# Reading an antibody interface with a DUF4160 protein

The target is a DUF4160 domain-containing protein from Burkholderiales, possibly one domain of a longer chain. The antibody's site spans its N-terminal strands and adjoining loops, with a few helical residues alongside.

Target sequence: MASLRHQHLRLVVYPNDHPPPHTHVIGPGWEIRVELSHPPALLTIGGPAKASDVTTALLAVAAHLAPLRALWRQLHD

Starting antibody Fv: VH: QVQLVQSGAEVKKPGASVKVSCKAFGYTFTDDFIHWVRQAPGQGLEWVGWINPNNGETNYAQKFQGRVTMTRDTSISTAYMELSRLRSDDTAVYYCAREGDRGVGFDIWGQGTMVTVSS VL: DIQMTQSPSSVSASVGDRVTIACRASESVDGYLNWYQQRPGKAPQLLIYAASKLHSGVPSRFSGSGSGTDFTLTINSLQPEDFATYYCQQSGSDSITFGGGTKLEIK

Here is the predicted structure of the unmutated complex.
């Protein structure tokens, strides 16, 4: 796997995930999957994330979209 | 198993630099962030900064900005912290710690490296 | 930086007692709050993460609670191995900070 940090958030790309290209935003007890589209799009919410956590996650992914897409390509060809 | 093993104790004079190493075992070194935390004798824990071993990106506590450099060598699964222009109040045990994925805090700590700064 | 204030700074207690340690953040850290135990001469060890979740292998007599700014660590029925120093730590900002520590001593 590979990860980036946006402020306090970890953004993780896993080698065994299925398309579409996406990242996992990790929080305390929750995990938000975000599609690496233009703009980023919510896929799933795991655990007790608040609406504000979803907004923050989407903004964090948008801020790192190019390097996250590069990580996806490196891990998936 | 999973562990972080640090370099040995150092004695330095004021104005010198010290470089502490932290070698990772039992997990993929580039997966997880490495933090450095220090503890002066009889005192609490103080965060120094982190490095992302995947890409070498760093973030330092304001107090250490300009004096600390964190690096890594992925070929030997080793992180480094170098602190320059040492002074007596830099005397501390320096720990490296892994930030586990999924927000689990610092789940693996090195044994600590005592750095003593004295005339 | 977010300041973390622990109280009390030290506490004396007996085996079997219940102890509560408080940690207050100067601004909200949501649930990004961890607790560590440090025995004399040893590295810290993770006890609690995400405010309330027990790390693997931590006895159930330990519990954490709180969110936002006010957090507590509770130890039910103290054991001899629980006499140590406890630290809270926030990761709710881009800069990590620890509380000042609470030394738990045998009475």
């Amino acid at each position: 796997m590979a990860s980036l940090r946006h402020q306090h958030l970890r953004l993780v790309v896993y080698p065994n995930d299925h398309p579409p290209p996406h990242t996992h935003v990790i929080g305390p007890g929750w995990e938000i999957r975000v599609e690496l589209s233009h703009p980023p799009a919510l896929l799933t919410i795991g655990g007790p994330a608040k609406a504000s956590d979803v907004t923050t996650a989407l903004l964090a992914v948008a801020a790192h979209l190019a390097p996250l897409r590069a990580l996806w390509r490196q891990l998936h060809d | 198993q999973v562990q972080l093993v640090q370099s040995g104790a150092e004695v330095k004079k004021p104005g010198a630099s010290v470089k502490v190493s932290c070698k990772a075992f039992g997990y993929t070194f580039t997966d997880d962030f490495i933090h450095w935390v220090r503890q002066a004798p009889g005192q609490g824990l103080e965060w120094v900064g982190w490095i992302n071993p995947n890409n070498g990106e760093t973030n330092y506590a304001q107090k250490f900005q300009g004096r600390v450099t964190m690096t890594r060598d992925t070929s030997i699964s080793t992180a480094y912290m170098e602190l320059s222009r040492l002074r007596s109040d830099d005397t501390a045990v320096y720990y490296c710690a892994r930030e586990g994925d999924r927000g689990v805090g610092f789940d693996i700590w090195g044994q600590g490296t005592m750095v003593t700064v004295s005339s | 930086d977010i300041q973390m204030t622990q109280s009390p700074s030290s506490v004396s207690a007996s085996v079997g007692d219940r102890v509560t340690i408080a940690c207050r953040a100067s601004e909200s850290v949501d649930g990004y709050l961890n607790w560590y135990q440090q025995r004399p001469g040893k590295a810290p060890q993770l006890l609690i993460y995400a405010a309330s979740k027990l790390h693997s292998g931590v006895p159930s007599r330990f519990s954490g609670s709180g969110s936002g700014t006010d957090f507590t660590l509770t130890i039910n029925s103290l054991q001899p191995e629980d006499f140590a120093t406890y630290y809270c730590q926030q990761s709710g900002s881009d800069s990590i900070t620890f509380g000042g520590g609470t030394k738990l001593e045998i009475k």

All structures and binding effects described here come from computation, not experiment. Binder residues carry H: for the heavy chain or L: for the light chain, while target residues have no prefix. Numbering is sequential along each chain. Each mutant is built on and compared with the template, meaning the best design so far.

## The light chain around H8 and P28

If L:G92K is introduced, binding is predicted to weaken sharply. This CDR-L3 glycine only grazes target H8, and with lysine there the antibody cannot be placed reliably. A long, charged side chain may not fit where there was none.

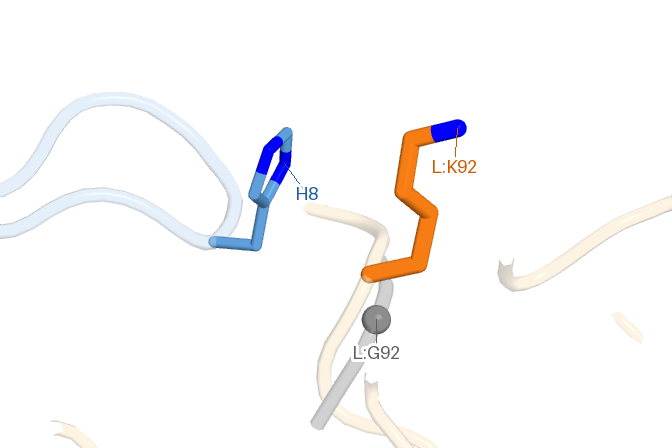
L:G92K beside target H8, with the old side chain in gray, the new one in orange and target residues in blue. Throughout, dashed lines are the polar contacts of just the one model drawn; only those that persist from model to model count as bonds in the text.

When you put L:Y32G into the binder, predicted affinity falls steeply. The CDR-L1 tyrosine rests against H8, G27 and P28, whereas the glycine mutant yields no trustworthy complex. Deleting the ring probably removes a surface that seats the light chain.

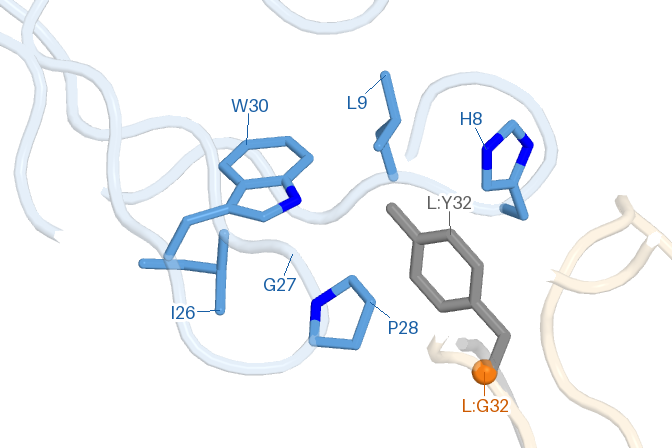
L:Y32G laid onto the template's pose, with target H8, L9, I26, G27, P28 and W30.

Compared with the template, the binder carrying L:Y32W shows a gain in predicted affinity. Tryptophan keeps the tyrosine's partners and also reaches I26, suggesting that a broader ring covers this patch better. Elsewhere, H:D31 gains a hydrogen bond to the M1 backbone. This mutant becomes the template.

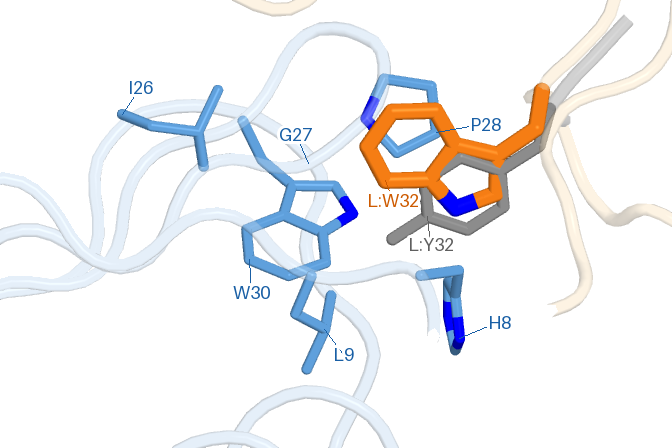
L:Y32W among target H8, L9, I26, G27, P28 and W30.

## The CDR2 loops and their neighbors

If H:N54F is introduced, binding is expected to improve. The CDR-H2 asparagine hardly reaches A2 and L71, but phenylalanine settles against both. Their side chains are nonpolar, so a hydrophobic ring plausibly suits them better than an amide. The change is carried forward.

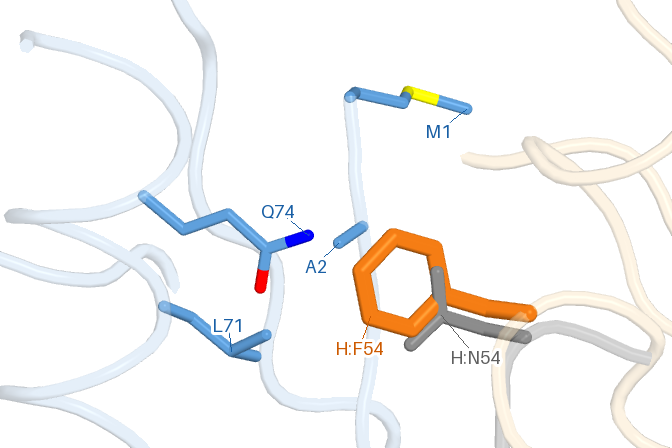
H:N54F with target M1, A2, L71 and Q74.

When you make L:K53R, predicted affinity holds about level. The CDR-L2 lysine skims G29, while arginine lies against it and hydrogen-bonds to its backbone. The new bond may only repay the cost of displacing water. The template keeps lysine.

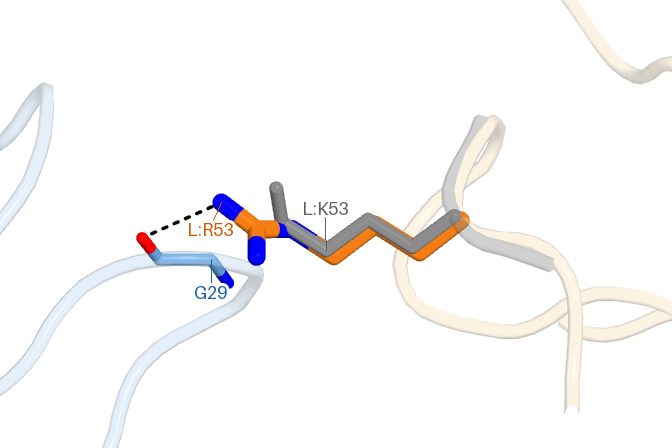
L:K53R next to target G29.

Relative to the template, H:G103N/L:A50S/L:S91P shows a large loss of predicted affinity. Beforehand, H:G103 in CDR-H3 brushes I26, L:A50 in CDR-L2 sits against P28, and L:S91 in CDR-L3 brushes H8. The mutant has no dependable pose. Removing a glycine or adding a proline could distort a loop, but no single change can be blamed.

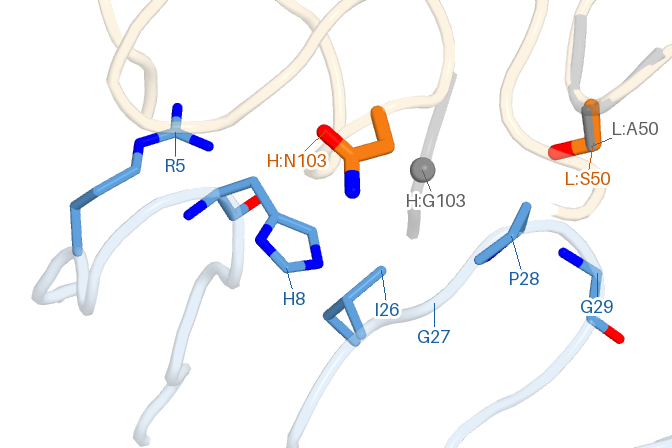
H:G103N and L:A50S laid onto the template's pose, with target R5, H8, I26, G27, P28 and G29.

## CDR-L1 and the target's loops

If L:W32L is introduced, modelled binding weakens greatly. Tryptophan covers H8, G27 and P28, and with leucine no convincing placement emerges. Alongside the glycine and tyrosine results, this suggests that the patch needs a broad, flat ring and that hydrophobicity alone is insufficient.

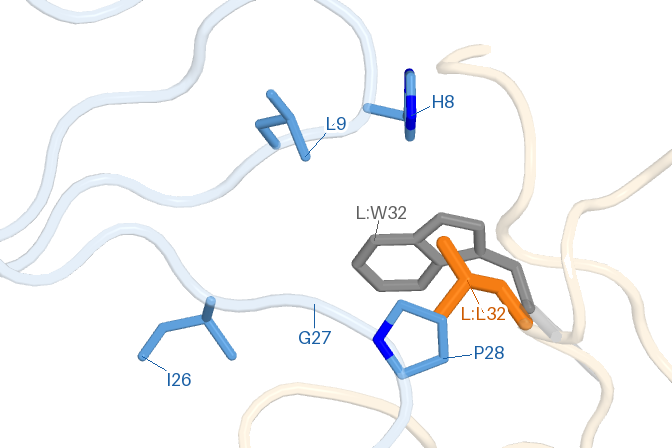
L:W32L laid onto the template's pose, with target H8, L9, I26, G27 and P28.

When you put in L:D30N, predicted affinity drops sharply. The aspartate forms a salt bridge with K50, while the mutant's position on the target is uncertain. Asparagine has nearly the same shape but is neutral, so the lost charge is the likely cause.

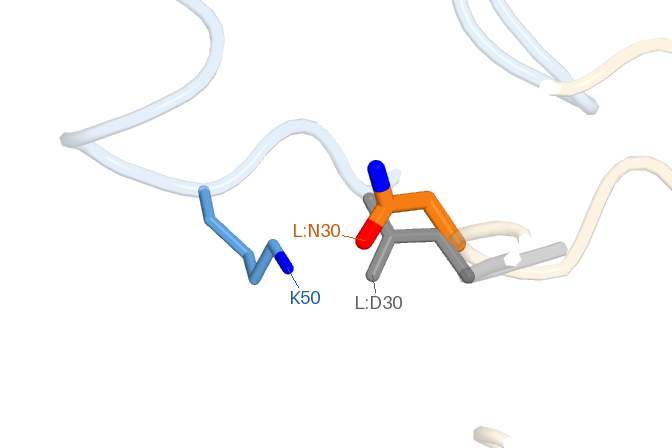
L:D30N laid onto the template's pose, with target K50.

## The CDR3 loops and surrounding positions

Against the template, H:R102L/L:G31T/L:G92S shows a large loss of computed affinity. Originally, H:R102 in CDR-H3 forms a salt bridge with E31 and both leans on and hydrogen-bonds to Y14. L:G31 in CDR-L1 grazes P28, and L:G92 grazes H8.

The mutant docks differently. H:L102 meets L4, H6 and H64, with a backbone hydrogen bond to H6. L:T31 just reaches P67, and L:S92 bonds backbone to backbone with S3. Losing the charge pair may help dislodge the antibody, though the changes are not separated here.

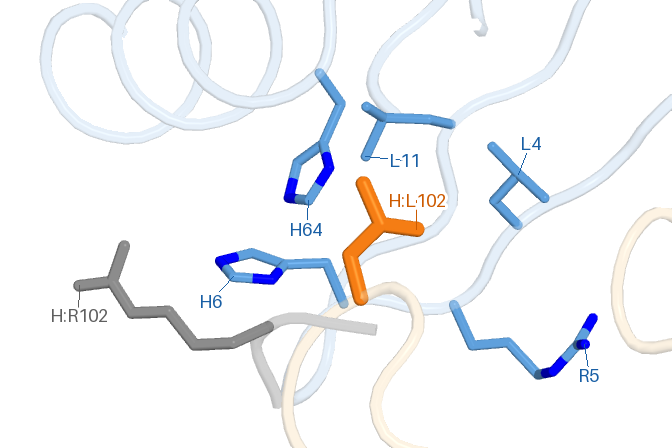
H:R102L with the template laid onto the new pose, showing target L4, R5, H6, L11 and H64.

If L:G92L is introduced, binding is predicted to weaken greatly. Leucine presses against H8, which glycine scarcely met, but a backbone hydrogen bond from H:E99 to R10 disappears. Every replacement tried here appears in a much poorer mutant, so this position may need glycine's smallness or flexibility.

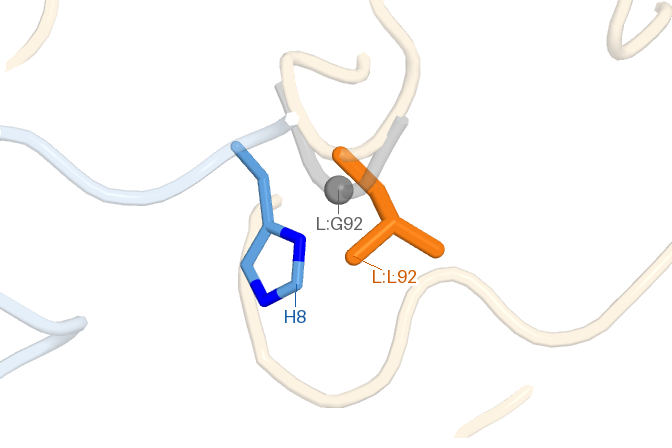
L:G92L beside target H8.

When you introduce H:D101I/L:S91T/L:D94W, expected affinity falls steeply. In the template, H:D101 in CDR-H3 contacts M1 and hydrogen-bonds to Y14, L:S91 skims H8, and L:D94 in CDR-L3 rests on Q7. The mutant cannot be docked with confidence. Replacing two aspartates with bulky hydrophobic residues may suit these largely polar partners poorly, but individual effects are unresolved.

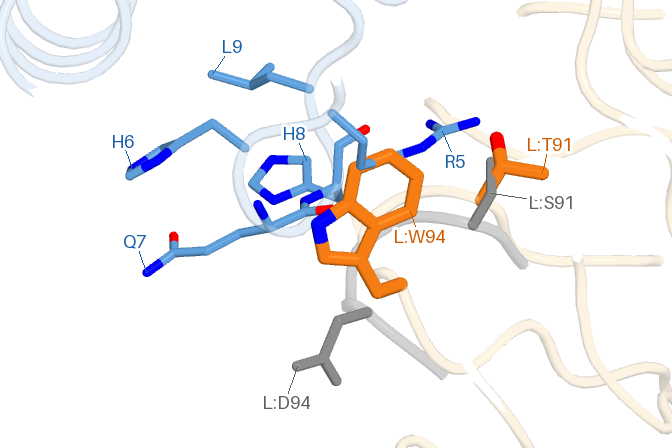
L:D94W and L:S91T laid onto the template's pose, with target R5, H6, Q7, H8 and L9.

Compared with the template, H:R102K/L:K53R/L:H55Q shows a gain in predicted affinity. H:K102 keeps the E31 salt bridge but gives up Y14, and L:R53 again engages G29 and its backbone. Neither residue at L:55, in CDR-L2, contacts the target consistently, and H:E99 loses its backbone bond to R10. These contacts do not readily explain the gain. Since L:K53R alone was neutral, the other changes or the combination presumably matter. All three enter the template.

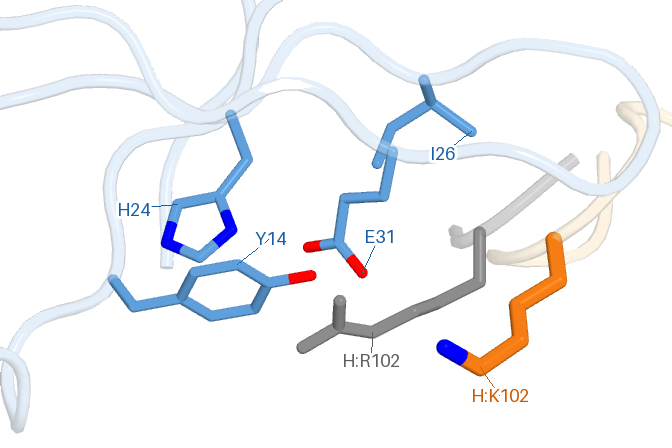
H:R102K with target Y14, H24, I26 and E31.

## The patches at L71, P28 and Q7

If H:F54N/L:W32Y/L:D94N is introduced, modelled binding becomes far weaker. Asparagine at H:54 retains only a glancing touch on A2 and L71. Tyrosine at L:32 keeps H8, G27 and P28 but misses L9, which tryptophan reaches in this template. L:N94 still rests on Q7, while H:D31 loses hydrogen bonds to M1 and R10. Undoing two earlier gains probably explains much of the loss, although L:D94N may contribute.

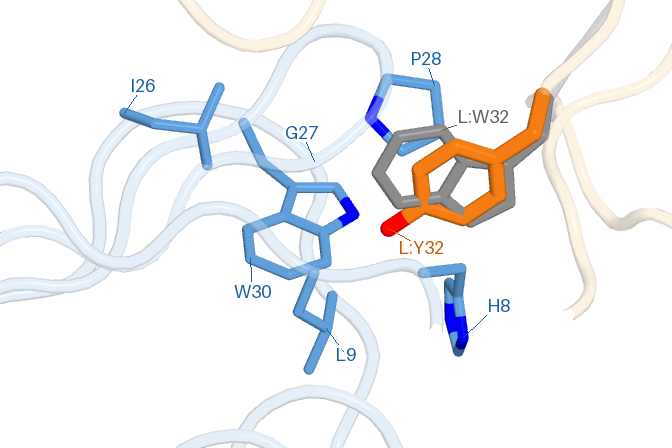
L:W32Y among target H8, L9, I26, G27, P28 and W30.

## The heavy chain around R5 and R10

When you make H:D32N, predicted affinity stays about the same. This CDR-H1 residue loses its salt bridge with R10 and now only brushes M1, and H:D31 loses its backbone bond to R10. CDR-H3 appears to compensate, as R10 gains a salt bridge with H:E99 and a backbone hydrogen bond from H:D101. The template is unchanged.

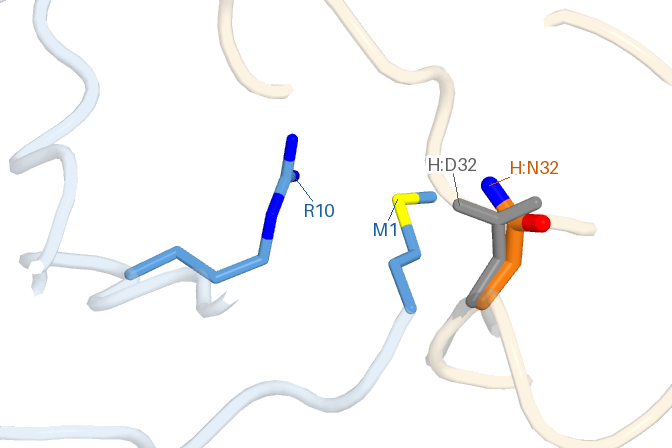
H:D32N with target M1 and R10.

Relative to the template, H:V104P shows a loss of predicted affinity. Neither residue at this CDR-H3 position makes a lasting target contact. H:D101 gains contact with M1, but the salt bridge between H:D32 and R10 vanishes, this time without replacement. Proline may act indirectly by reshaping the loop, and valine stays.

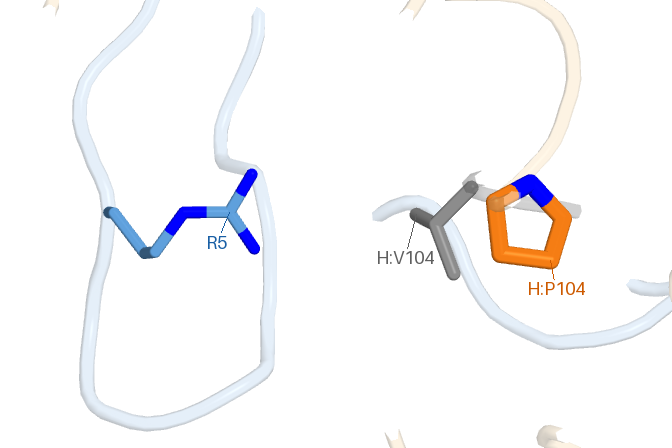
H:V104P with target R5.

If H:D32N/H:G103E/L:S91T is introduced, binding is predicted to improve. As with H:D32N alone, H:N32 grazes M1, and R10 trades its bonds to H:D31 and H:D32 for bonds to H:E99 and H:D101. H:E103 loses glycine's faint touch on I26 and finds no regular partner, while L:T91 skims H8 as serine did. Because H:D32N alone was neutral, the gain seems to need at least one of the other changes, but the contacts do not show why. All three are kept.

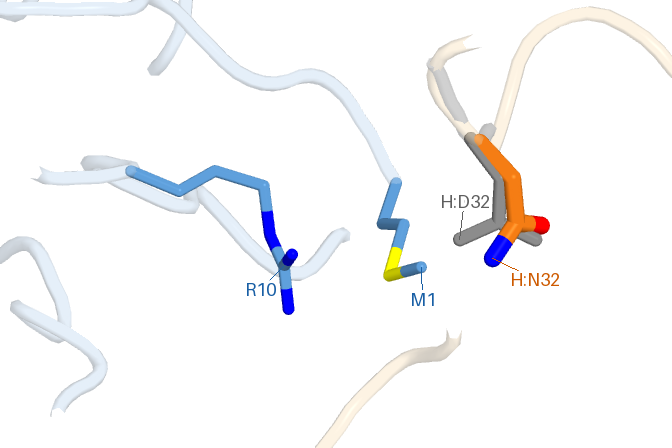
H:D32N in the triple mutant, with target M1 and R10.

## The whole interface

That last mutant is the best design overall, with a confidently modelled interface and far better predicted binding than the start. It carries H:D32N/H:N54F/H:R102K/H:G103E and L:Y32W/L:K53R/L:H55Q/L:S91T.

Final sequence: VH: QVQLVQSGAEVKKPGASVKVSCKAFGYTFTDNFIHWVRQAPGQGLEWVGWINPFNGETNYAQKFQGRVTMTRDTSISTAYMELSRLRSDDTAVYYCAREGDKEVGFDIWGQGTMVTVSS VL: DIQMTQSPSSVSASVGDRVTIACRASESVDGWLNWYQQRPGKAPQLLIYAASRLQSGVPSRFSGSGSGTDFTLTINSLQPEDFATYYCQQTGSDSITFGGGTKLEIK

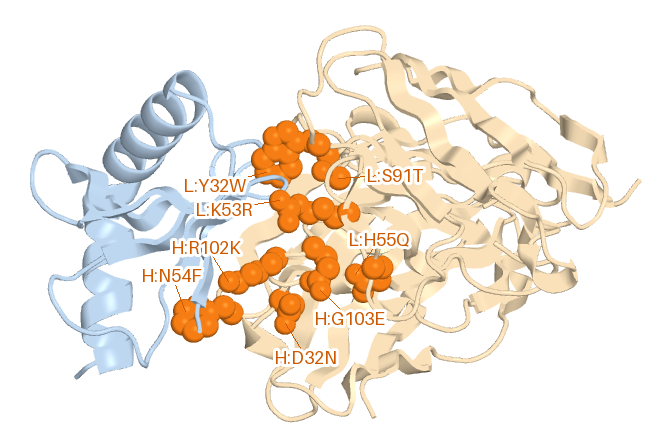
The final complex, with the target in pale blue, the binder in pale orange and side chains that differ from the start as orange spheres.

The predictions favor aromatic rings on two patches: tryptophan at L:32 over H8, L9, G27 and P28, and phenylalanine at H:54 against A2 and L71. Each is supported by a single change. They also favor complementary charges, with an acid at L:30 for K50, a base at H:102 for E31, and an acidic partner for R10. In the final model H:E99 pairs with both R5 and R10, while H:F33 lies against both arginines and H:W50 against R5, though these three binder positions were never varied.

The predictions argue against shrinking L:32, neutralizing L:D30, replacing L:G92 with a bulky residue, or putting proline at H:104. More tentatively, since the evidence comes from combined changes, they disfavor hydrophobic replacements for the charged CDR3 residues at H:101, H:102 and L:94.